Designing an antibody against a bacterial PIN domain nuclease

Our target was a PIN domain nuclease from bacteria. The site was a patch of helices and loops, with hydrophobic side chains alongside charged ones.

Here is the target: MKLLLDTHAALWWVSGDDRFGATAERLVLDADAQVLLSAVVMWEVTVKQALGKLTVPPNWSQTLLSGGAHELPITLRHAAKVGDLPEHHRDPFDRLLVAQALTEDATVLSRDPALQAYGAAVAW

And here is the starting binder, an antibody Fv: VH: QVQLQESGPGLVKPSQTLSLTCSFSGFRLLNPFLAVGWIRQPSGKGLEWLAHINKDDNKYYNPSLKSRLTISKDTSKNQVSLKITSVTAADTAVYFCARITIDLLSIESWGQGTLVTVSS VL: DIQMTQSTSSLSASVGDRVTITCRASQSIDHSLNWYQQKPGKAVKLLIYWDSPLHSGVPSRFSGSGSGTDYTLTISSLQQEDFATYFCQQGYSLPITFGQGTKLEIK

Predicted starting complex, target first:
């Protein structure tokens, strides 16, 4: 099962935050799980840090990769897929993340059920 | 929800071995970003980190007590144990089990603590 | 080993006061500083990790700041439930070390 982390899921998991619940933990620890860390998540963190809206440890992404997550780069196919999404949600990070999930046949690991409106599979 | 619970002997005589067990739930010590460990607090004093262990059985000890400490885990039972040999009155303290993040070395969750008194 | 110093062992304050608790490291710790609250008979609670982010469920009246060797915990408007002992702790390197604690008492 391909699991695509949203930004909060990535940060809560790597920091040991208990908002990353037992169900989400079971999903990422499943032997058949392929956990993906999207470049979209890095982009969102970088933008929000520059705006003073988010503070994270400097090594958070490398820690996730060392812990078994796999990098998912943004491709032209991912970017083009954004144009097929309905206008339910205006957050460009969420839109591109969902586009990647649909393109890669991945389930988004997110506590936000609103992402389902784009047709992506969402687990939490 | 994350829960950690300590169990220990309450009273230990000097020179004996103090054994503590932490039973935890709400997470597994299979998570690559977490460790479980022990922190103690003598009465009216500060906190002292003792040891922790991660999923890969990597063990880290406070250098000041390292020769007397042994930490171990039982992953299938969600338990982590600590032994302290050759105890003295200085080992009288409340002992806390702790869920520790490996990257930040922050103690995300603490048990309620168990008092251990070393007395003849 | 990195020594953590809380120079004030006890503070008296009233509900509604702004309170600042300080913590100094013996060397630069690059924001690797965590704050904890301890009340008698209760589990110790993480308040702030990595200098400034609030842990889950911590009220916004708590804030952390600092750099290098000098860090502070601020409570902007003290509430009845905030009377406790507060510890700082460095997460920069092993061994993990704590400040001696600052007990916040009702005036």
């Amino acid at each position: 099962m391909k699991l695509l982390l949203d930004t909060h899921a990535a940060l809560w998991w790597v920091s040991g935050d208990d908002r990353f619940g037992a169900t989400a933990e079971r999903l990422v620890l499943d032997a058949d799980a392929q956990v993906l860390l999207s470049a979209v998540v890095m982009w969102e963190v970088t933008v929000k840090q520059a705006l003073g809206k988010l503070t994270v440890p400097p090594n958070w992404s490398q820690t996730l990769l060392s812990g078994g997550a796999h990098e998912l780069p943004i491709t032209l196919r991912h970017a083009a897929k954004v144009g097929d999404l309905p206008e339910h949600h205006r957050d460009p990070f969420d839109r591109l993340l969902v586009a990647q999930a649909l393109t890669e046949d991945a389930t988004v690991l997110s506590r936000d059920p609103a992402l389902q409106a784009y047709g992506a599979a969402v687990a939490w | 929800q994350v829960q950690l619970q300590e169990s220990g002997p309450g009273l230990v005589k000097p020179s004996q071995t103090l054994s503590l067990t932490c039973s935890f739930s709400g997470f597994r010590l299979l998570n690559p970003f977490l460790a479980v460990g022990w922190i103690r607090q003598p009465s009216g004093k500060g906190l002292e980190w003792l040891a922790h262990i991660n999923k890969d059985d990597n063990k880290y000890y406070n250098p000041s007590l390292k020769s007397r400490l042994t930490i171990s885990k039982d992953t299938s039972k969600n338990q982590v144990s600590l032994k302290i040999t050759s105890v003295t009155a200085a080992d009288t303290a409340v002992y806390f089990c702790a869920r520790i993040t490996i990257d930040l070395l922050s103690i995300e969750s603490w048990g309620q603590g168990t008092l251990v008194t070393v007395s003849s | 080993d990195i020594q953590m110093t809380q120079s004030t062992s006890s503070l008296s304050a009233s509900v509604g006061d702004r309170v600042t608790i300080t913590c100094r490291a013996s060397q630069s710790i690059d924001h690797s500083l965590n704050w904890y609250q301890q009340k008698p008979g209760k589990a110790v609670k993480l308040l702030i990790y990595w200098d400034s982010p609030l842990h889950s469920g911590v009220p916004s009246r708590f804030s952390g700041s600092g750099s290098g060797t000098d860090y502070t915990l601020t409570i902007s408007s003290l509430q009845q439930e905030d009377f406790a002992t507060y510890f700082c702790q460095q997460g920069y390197s092993l061994p993990i070390t704590f400040g001696q604690g600052t007990k916040l008492e009702i005036k």

Every structure and outcome was computed rather than measured, with each effect judged by comparing predicted interfaces. H: and L: mark the binder's heavy and light chains, each numbered sequentially, and residues without a prefix belong to the target. Each candidate was made from the best design so far and compared with it, and only improvements were carried forward.

Candidate 1. With H:Leu30→Ile introduced, binding was predicted to weaken. This CDR-H1 leucine only grazed Leu29, yet the variant could not be placed confidently on the target. So faint a contact hardly explains that; perhaps branching nearer the backbone disturbed the loop.

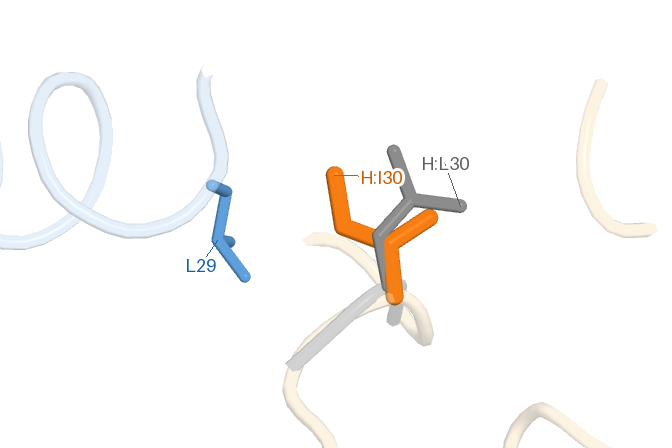
H:Leu30→Ile beside Leu29, with the old side chain gray, the new one orange and the target blue. These views use one predicted model apiece and draw its polar contacts as dashes; some don't hold up in repeat predictions, and the text doesn't count them.

Candidate 2. When H:Phe33→Tyr + L:Ser56→Gln was modeled, the complex was destabilized. H:Phe33, in CDR-H1, had nestled among Trp13, Val14, Thr63, Leu64 and Gly67, while L:Ser56, in CDR-L2, lay against Arg19. No reliable arrangement emerged afterward. A hydroxyl may suit that largely nonpolar patch poorly, but either substitution could have been responsible.

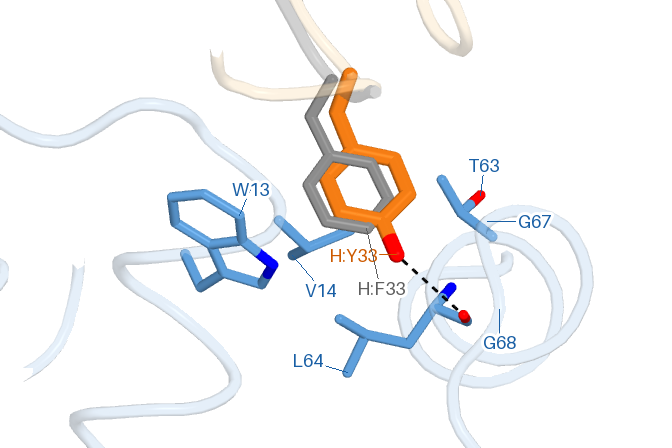
H:Phe33→Tyr with Trp13, Val14, Thr63, Leu64 and Gly67.

Candidate 3. What H:Leu30→Trp did to predicted binding was reduce it. The light touch on Leu29 gave way to an uncertain placement. Since both an isomer and a bulky ring fared worse, the loop may depend on leucine's particular shape.

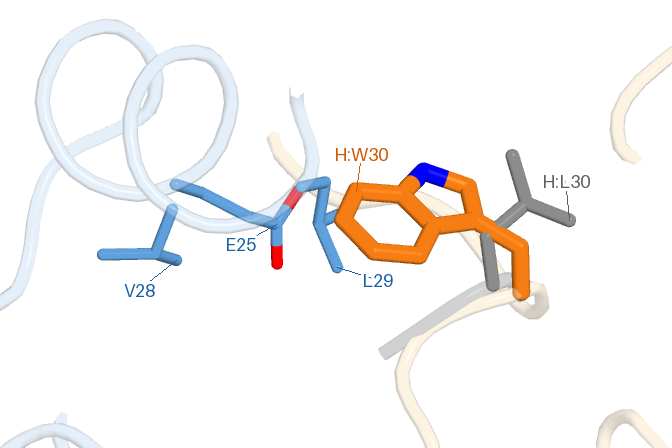
H:Leu30→Trp laid onto the earlier pose, near Glu25, Val28 and Leu29.

Candidate 4. Variant H:Pro32→Ala + L:Ser56→Asp was predicted to be affinity-lowering. The CDR-H1 proline had rested on Gly67 and the serine on Arg19, but the new complex was too uncertain to read. Losing proline's rigidity is one possible cause, though we cannot separate the two substitutions.

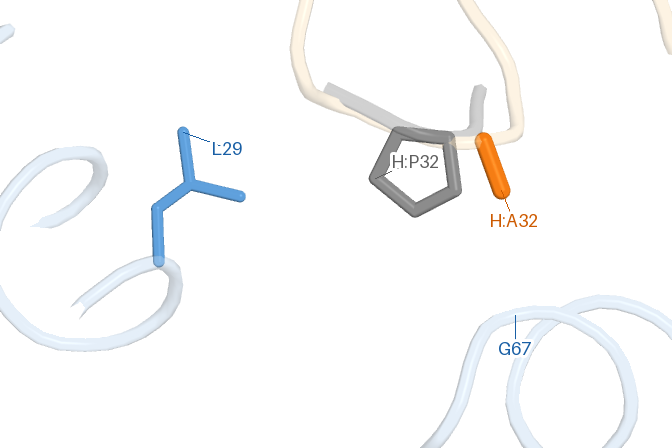
H:Pro32→Ala laid onto the earlier pose, with Leu29 and Gly67.

Candidate 5. With H:Arg28→Ser + L:Ser56→Arg introduced, binding was predicted to improve. H:Ser28, in CDR-H1, kept the backbone hydrogen bond to Glu25, which needs no particular side chain. L:Arg56 still lay against Arg19, but brought its positive charge near both Arg19 and Arg111. Those contacts do not explain the gain. The pair was carried forward.

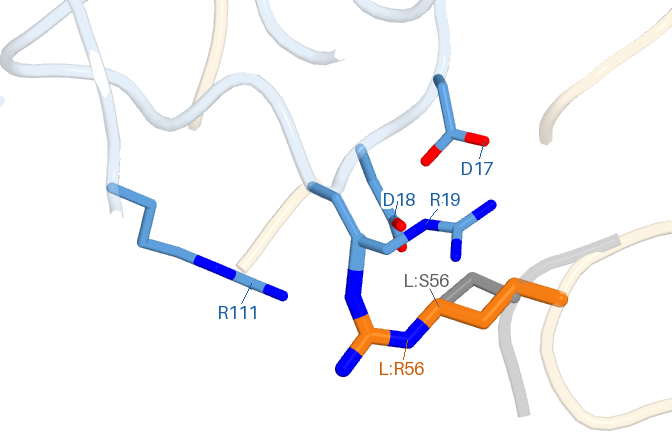
L:Ser56→Arg with Asp17, Asp18, Arg19 and Arg111.

Candidate 6. When H:Asp103→Leu was modeled, the complex was greatly stabilized. In CDR-H3, the aspartate had leaned only on Thr63, whereas leucine also reached Val14, Pro57 and Trp60. Consider those neighbors: a carboxylate is costly to bury among nonpolar groups, so leucine probably removed that penalty while filling the space better. This became the best design so far.

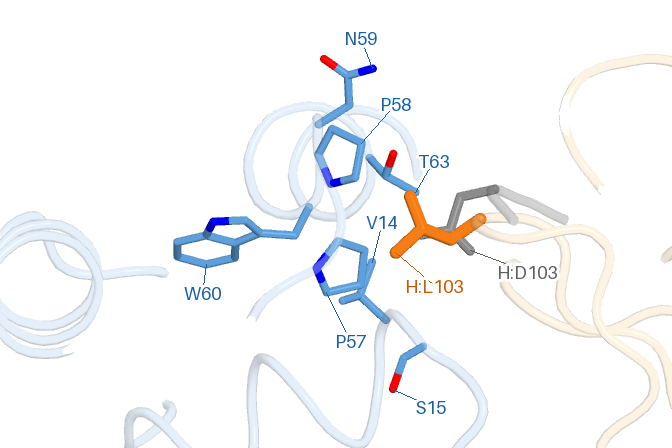
H:Asp103→Leu with Val14, Pro57, Trp60 and Thr63.

Candidate 7. What H:Asn31→Arg + H:Arg99→Lys did to computed binding was reduce it. In CDR-H1, H:Asn31 had hydrogen-bonded to Glu25. Arginine formed a salt bridge there, bonded to the backbones of Trp12 and Asp17, and touched Trp13 and Gly16. H:Lys99, in CDR-H3, kept the bond to Gly16's backbone. However, H:Ser28 lost Glu25 and H:Pro32 lost Gly67, suggesting that the new contacts came at the price of a shifted loop.

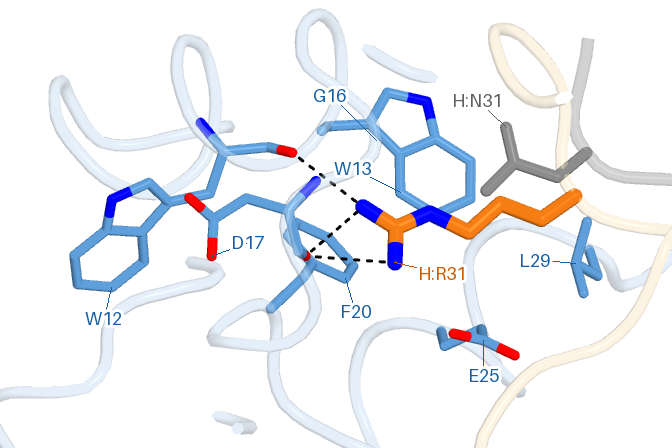
H:Asn31→Arg with Trp12, Trp13, Gly16, Asp17 and Glu25.

Candidate 8. Variant H:Phe27→Lys + H:Phe33→Glu was predicted to lower affinity sharply. H:Phe27, also in CDR-H1, had merely brushed Glu25, while H:Phe33 had covered the patch around Trp13 and Leu64. The variant found no convincing fit. Putting a charge on that patch was plausibly costly, although losing H:Phe27 may also have mattered.

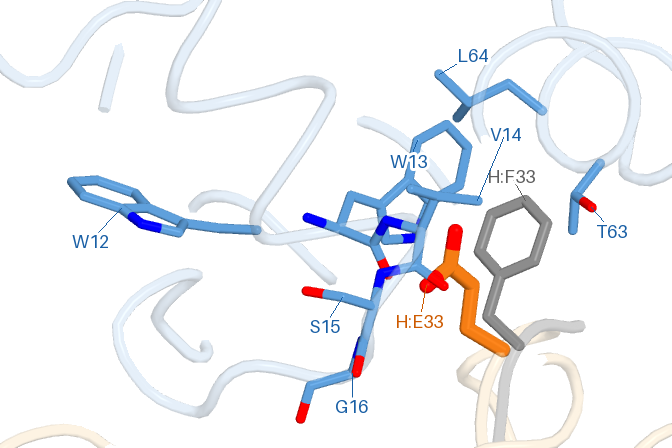
H:Phe33→Glu laid onto the earlier pose, with Trp13, Val14, Thr63 and Leu64.

Candidate 9. With H:Asn31→Met introduced, binding was expected to weaken greatly. Methionine lay against Trp13, Phe20, Glu25 and Leu29, and nearby binder leucines gained contacts too, but the hydrogen bond to Glu25 was gone. Apparently the extra packing could not make up for depriving that carboxylate of a polar partner.

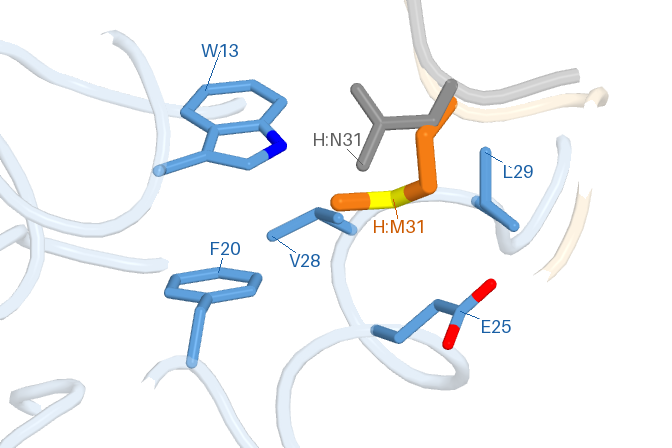
H:Asn31→Met with Trp13, Phe20, Glu25 and Leu29.

Candidate 10. When H:Leu34→Glu + L:Trp50→Tyr was modeled, the complex was strongly destabilized. In CDR-L2, tyrosine retained tryptophan's contacts from Thr55 through Pro58. In CDR-H1, a leucine that had skimmed Gly16 and Glu25 became an acid close to Glu25. Repulsion is a reasonable suspect, though the smaller ring could have contributed. A new salt bridge from H:Arg99 to Asp18 did not compensate.

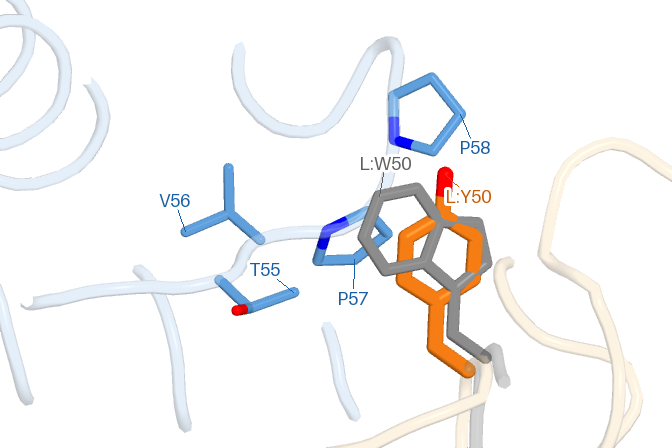
L:Trp50→Tyr with Thr55, Val56, Pro57 and Pro58.

Candidate 11. What H:Arg99→Ser did to predicted binding was weaken it. Arginine had hydrogen-bonded to the backbone of Gly16, whereas serine made no lasting contact with the target. It was presumably too short to bridge the gap.

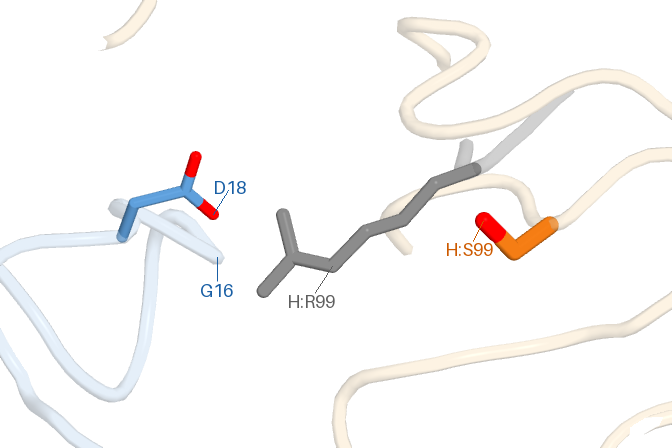
H:Arg99→Ser with Gly16 and Asp18.

Candidate 12. Variant L:His31→Lys was predicted to be affinity-preserving. Neither side chain at this CDR-L1 position engaged the target steadily, which fits the lack of effect. The histidine stayed.

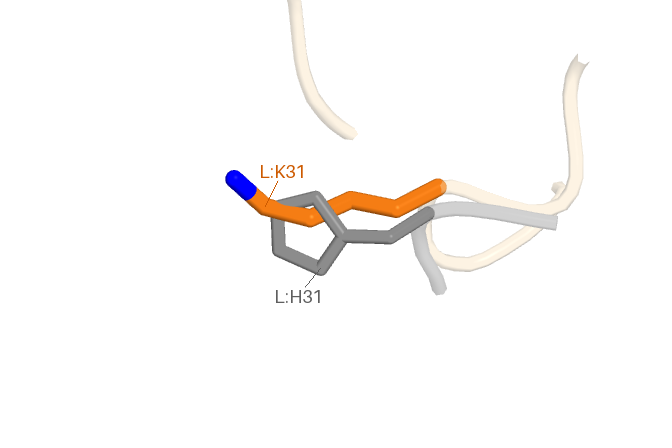
L:His31→Lys, with no target residue close enough to be drawn.

Candidate 13. With H:Phe27→Ile + H:Phe33→Arg introduced, predicted binding fell steeply. The rings had grazed Glu25 and covered the Trp13 patch, respectively, and without them the binder had no dependable placement. That patch seemed to welcome neither charge, though H:Phe27 had been replaced both times as well.

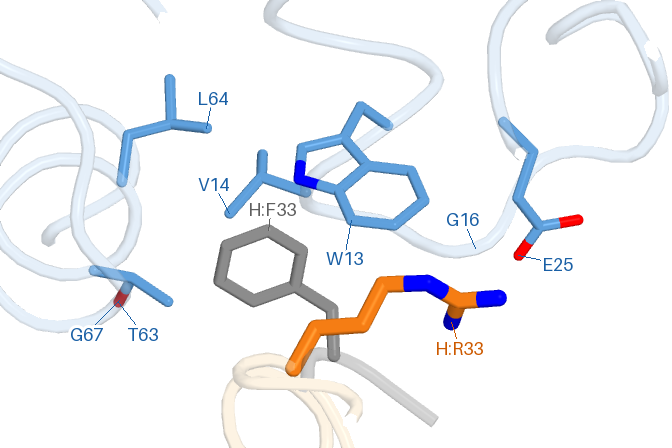
H:Phe33→Arg with Trp13, Val14, Glu25, Thr63 and Leu64.

Candidate 14. When H:Phe27→Val + H:Phe33→Leu was modeled, the complex was greatly destabilized. Valine met Leu29 instead of brushing Glu25, and leucine kept most of its predecessor's neighbors but lost Gly67. The hydrogen bonds from H:Ser28 to Glu25 and H:Arg99 to Gly16 also vanished. Simply staying hydrophobic at these positions appeared insufficient.

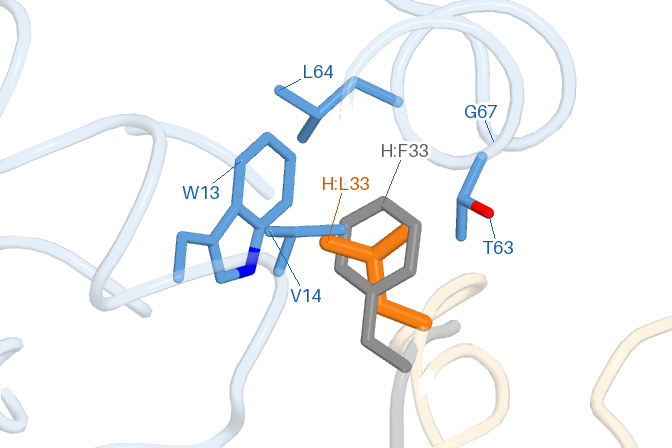
H:Phe33→Leu with Trp13, Val14, Thr63, Leu64 and Gly67.

Candidate 15. What L:Pro53→Thr did to computed binding was improve it. This CDR-L2 position actually loosened its contact with Thr55. Elsewhere, though, H:Leu104 met Ser15, H:Glu108 hydrogen-bonded to Asp18's backbone, and the framework residue L:Tyr49 bonded to Asp17. Releasing proline's constraint may have let both chains settle better. The threonine was carried forward.

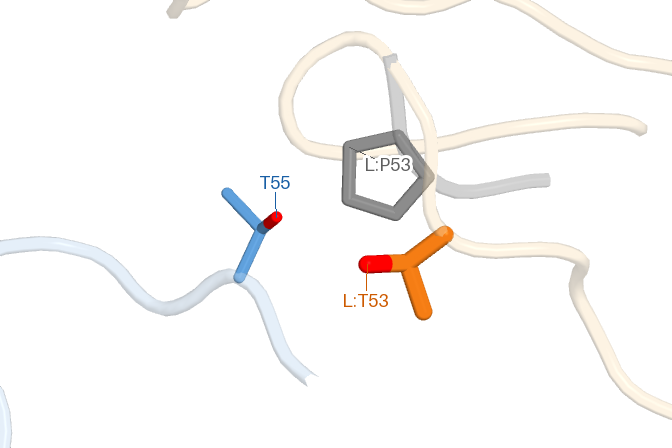
L:Pro53→Thr beside Thr55.

Candidate 16. Variant L:Ser52→Thr + L:Arg56→Ser was predicted to be affinity-enhancing. L:Thr52, in CDR-L2, only skimmed Thr55, as serine had. L:Arg56 had by now formed a salt bridge with Asp18; serine gave that up and kept only Arg19. The contacts leave this gain unexplained, and neither substitution can claim it alone. Both were kept.

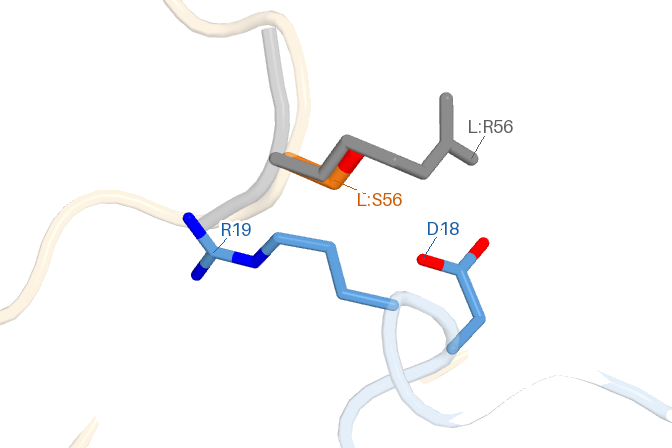
L:Arg56→Ser with Asp18 and Arg19.

Candidate 17. With H:Phe33→Leu introduced alone, binding was predicted to weaken greatly. Leucine held on to Trp13 and Thr63 but lost Val14, Leu64 and Gly67, and packing elsewhere on Glu25, Gly16 and Asp18 slipped too. Here we can assign the loss to one substitution, and infer that the patch favors a broad, flat ring.

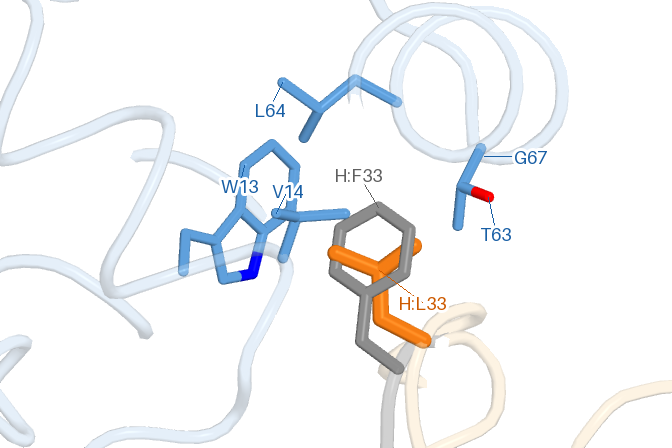
H:Phe33→Leu amid Trp13, Val14, Thr63, Leu64 and Gly67.

The best design overall was candidate 16, which differed from the start by H:Arg28→Ser + H:Asp103→Leu + L:Ser52→Thr + L:Pro53→Thr. Its interface was modeled with confidence, and its predicted binding was far better than the starting design's.

Here is its sequence: VH: QVQLQESGPGLVKPSQTLSLTCSFSGFSLLNPFLAVGWIRQPSGKGLEWLAHINKDDNKYYNPSLKSRLTISKDTSKNQVSLKITSVTAADTAVYFCARITILLLSIESWGQGTLVTVSS VL: DIQMTQSTSSLSASVGDRVTITCRASQSIDHSLNWYQQKPGKAVKLLIYWDTTLHSGVPSRFSGSGSGTDYTLTISSLQQEDFATYFCQQGYSLPITFGQGTKLEIK

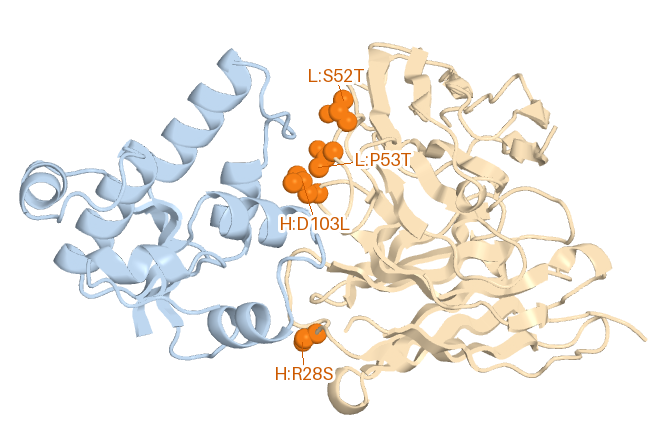
The whole final complex, with the target pale blue, the binder pale orange and the side chains that differ from the start as orange spheres.

So what does this target want? The predictions favor two hydrophobic anchors: the aromatic ring of H:Phe33 against Trp13, Val14 and Leu64, and the aliphatic H:Leu103 against Val14, Pro57 and Trp60. Around them, they favor a compact hydrogen-bonding partner for Glu25, as in H:Asn31, and a long donor reaching Gly16's backbone, as in H:Arg99. In the preferred light chain, L:Trp50 lay along Thr55 to Pro58, and L:Thr53 did better than proline.

They argue against charge at either anchor, against shrinking H:Phe33 and against reshaping H:Leu30. Less directly, they also discourage an acid beside Glu25. Extra contacts alone were a poor guide, since variants that gained them while giving up a hydrogen bond to Glu25 were predicted to bind less well.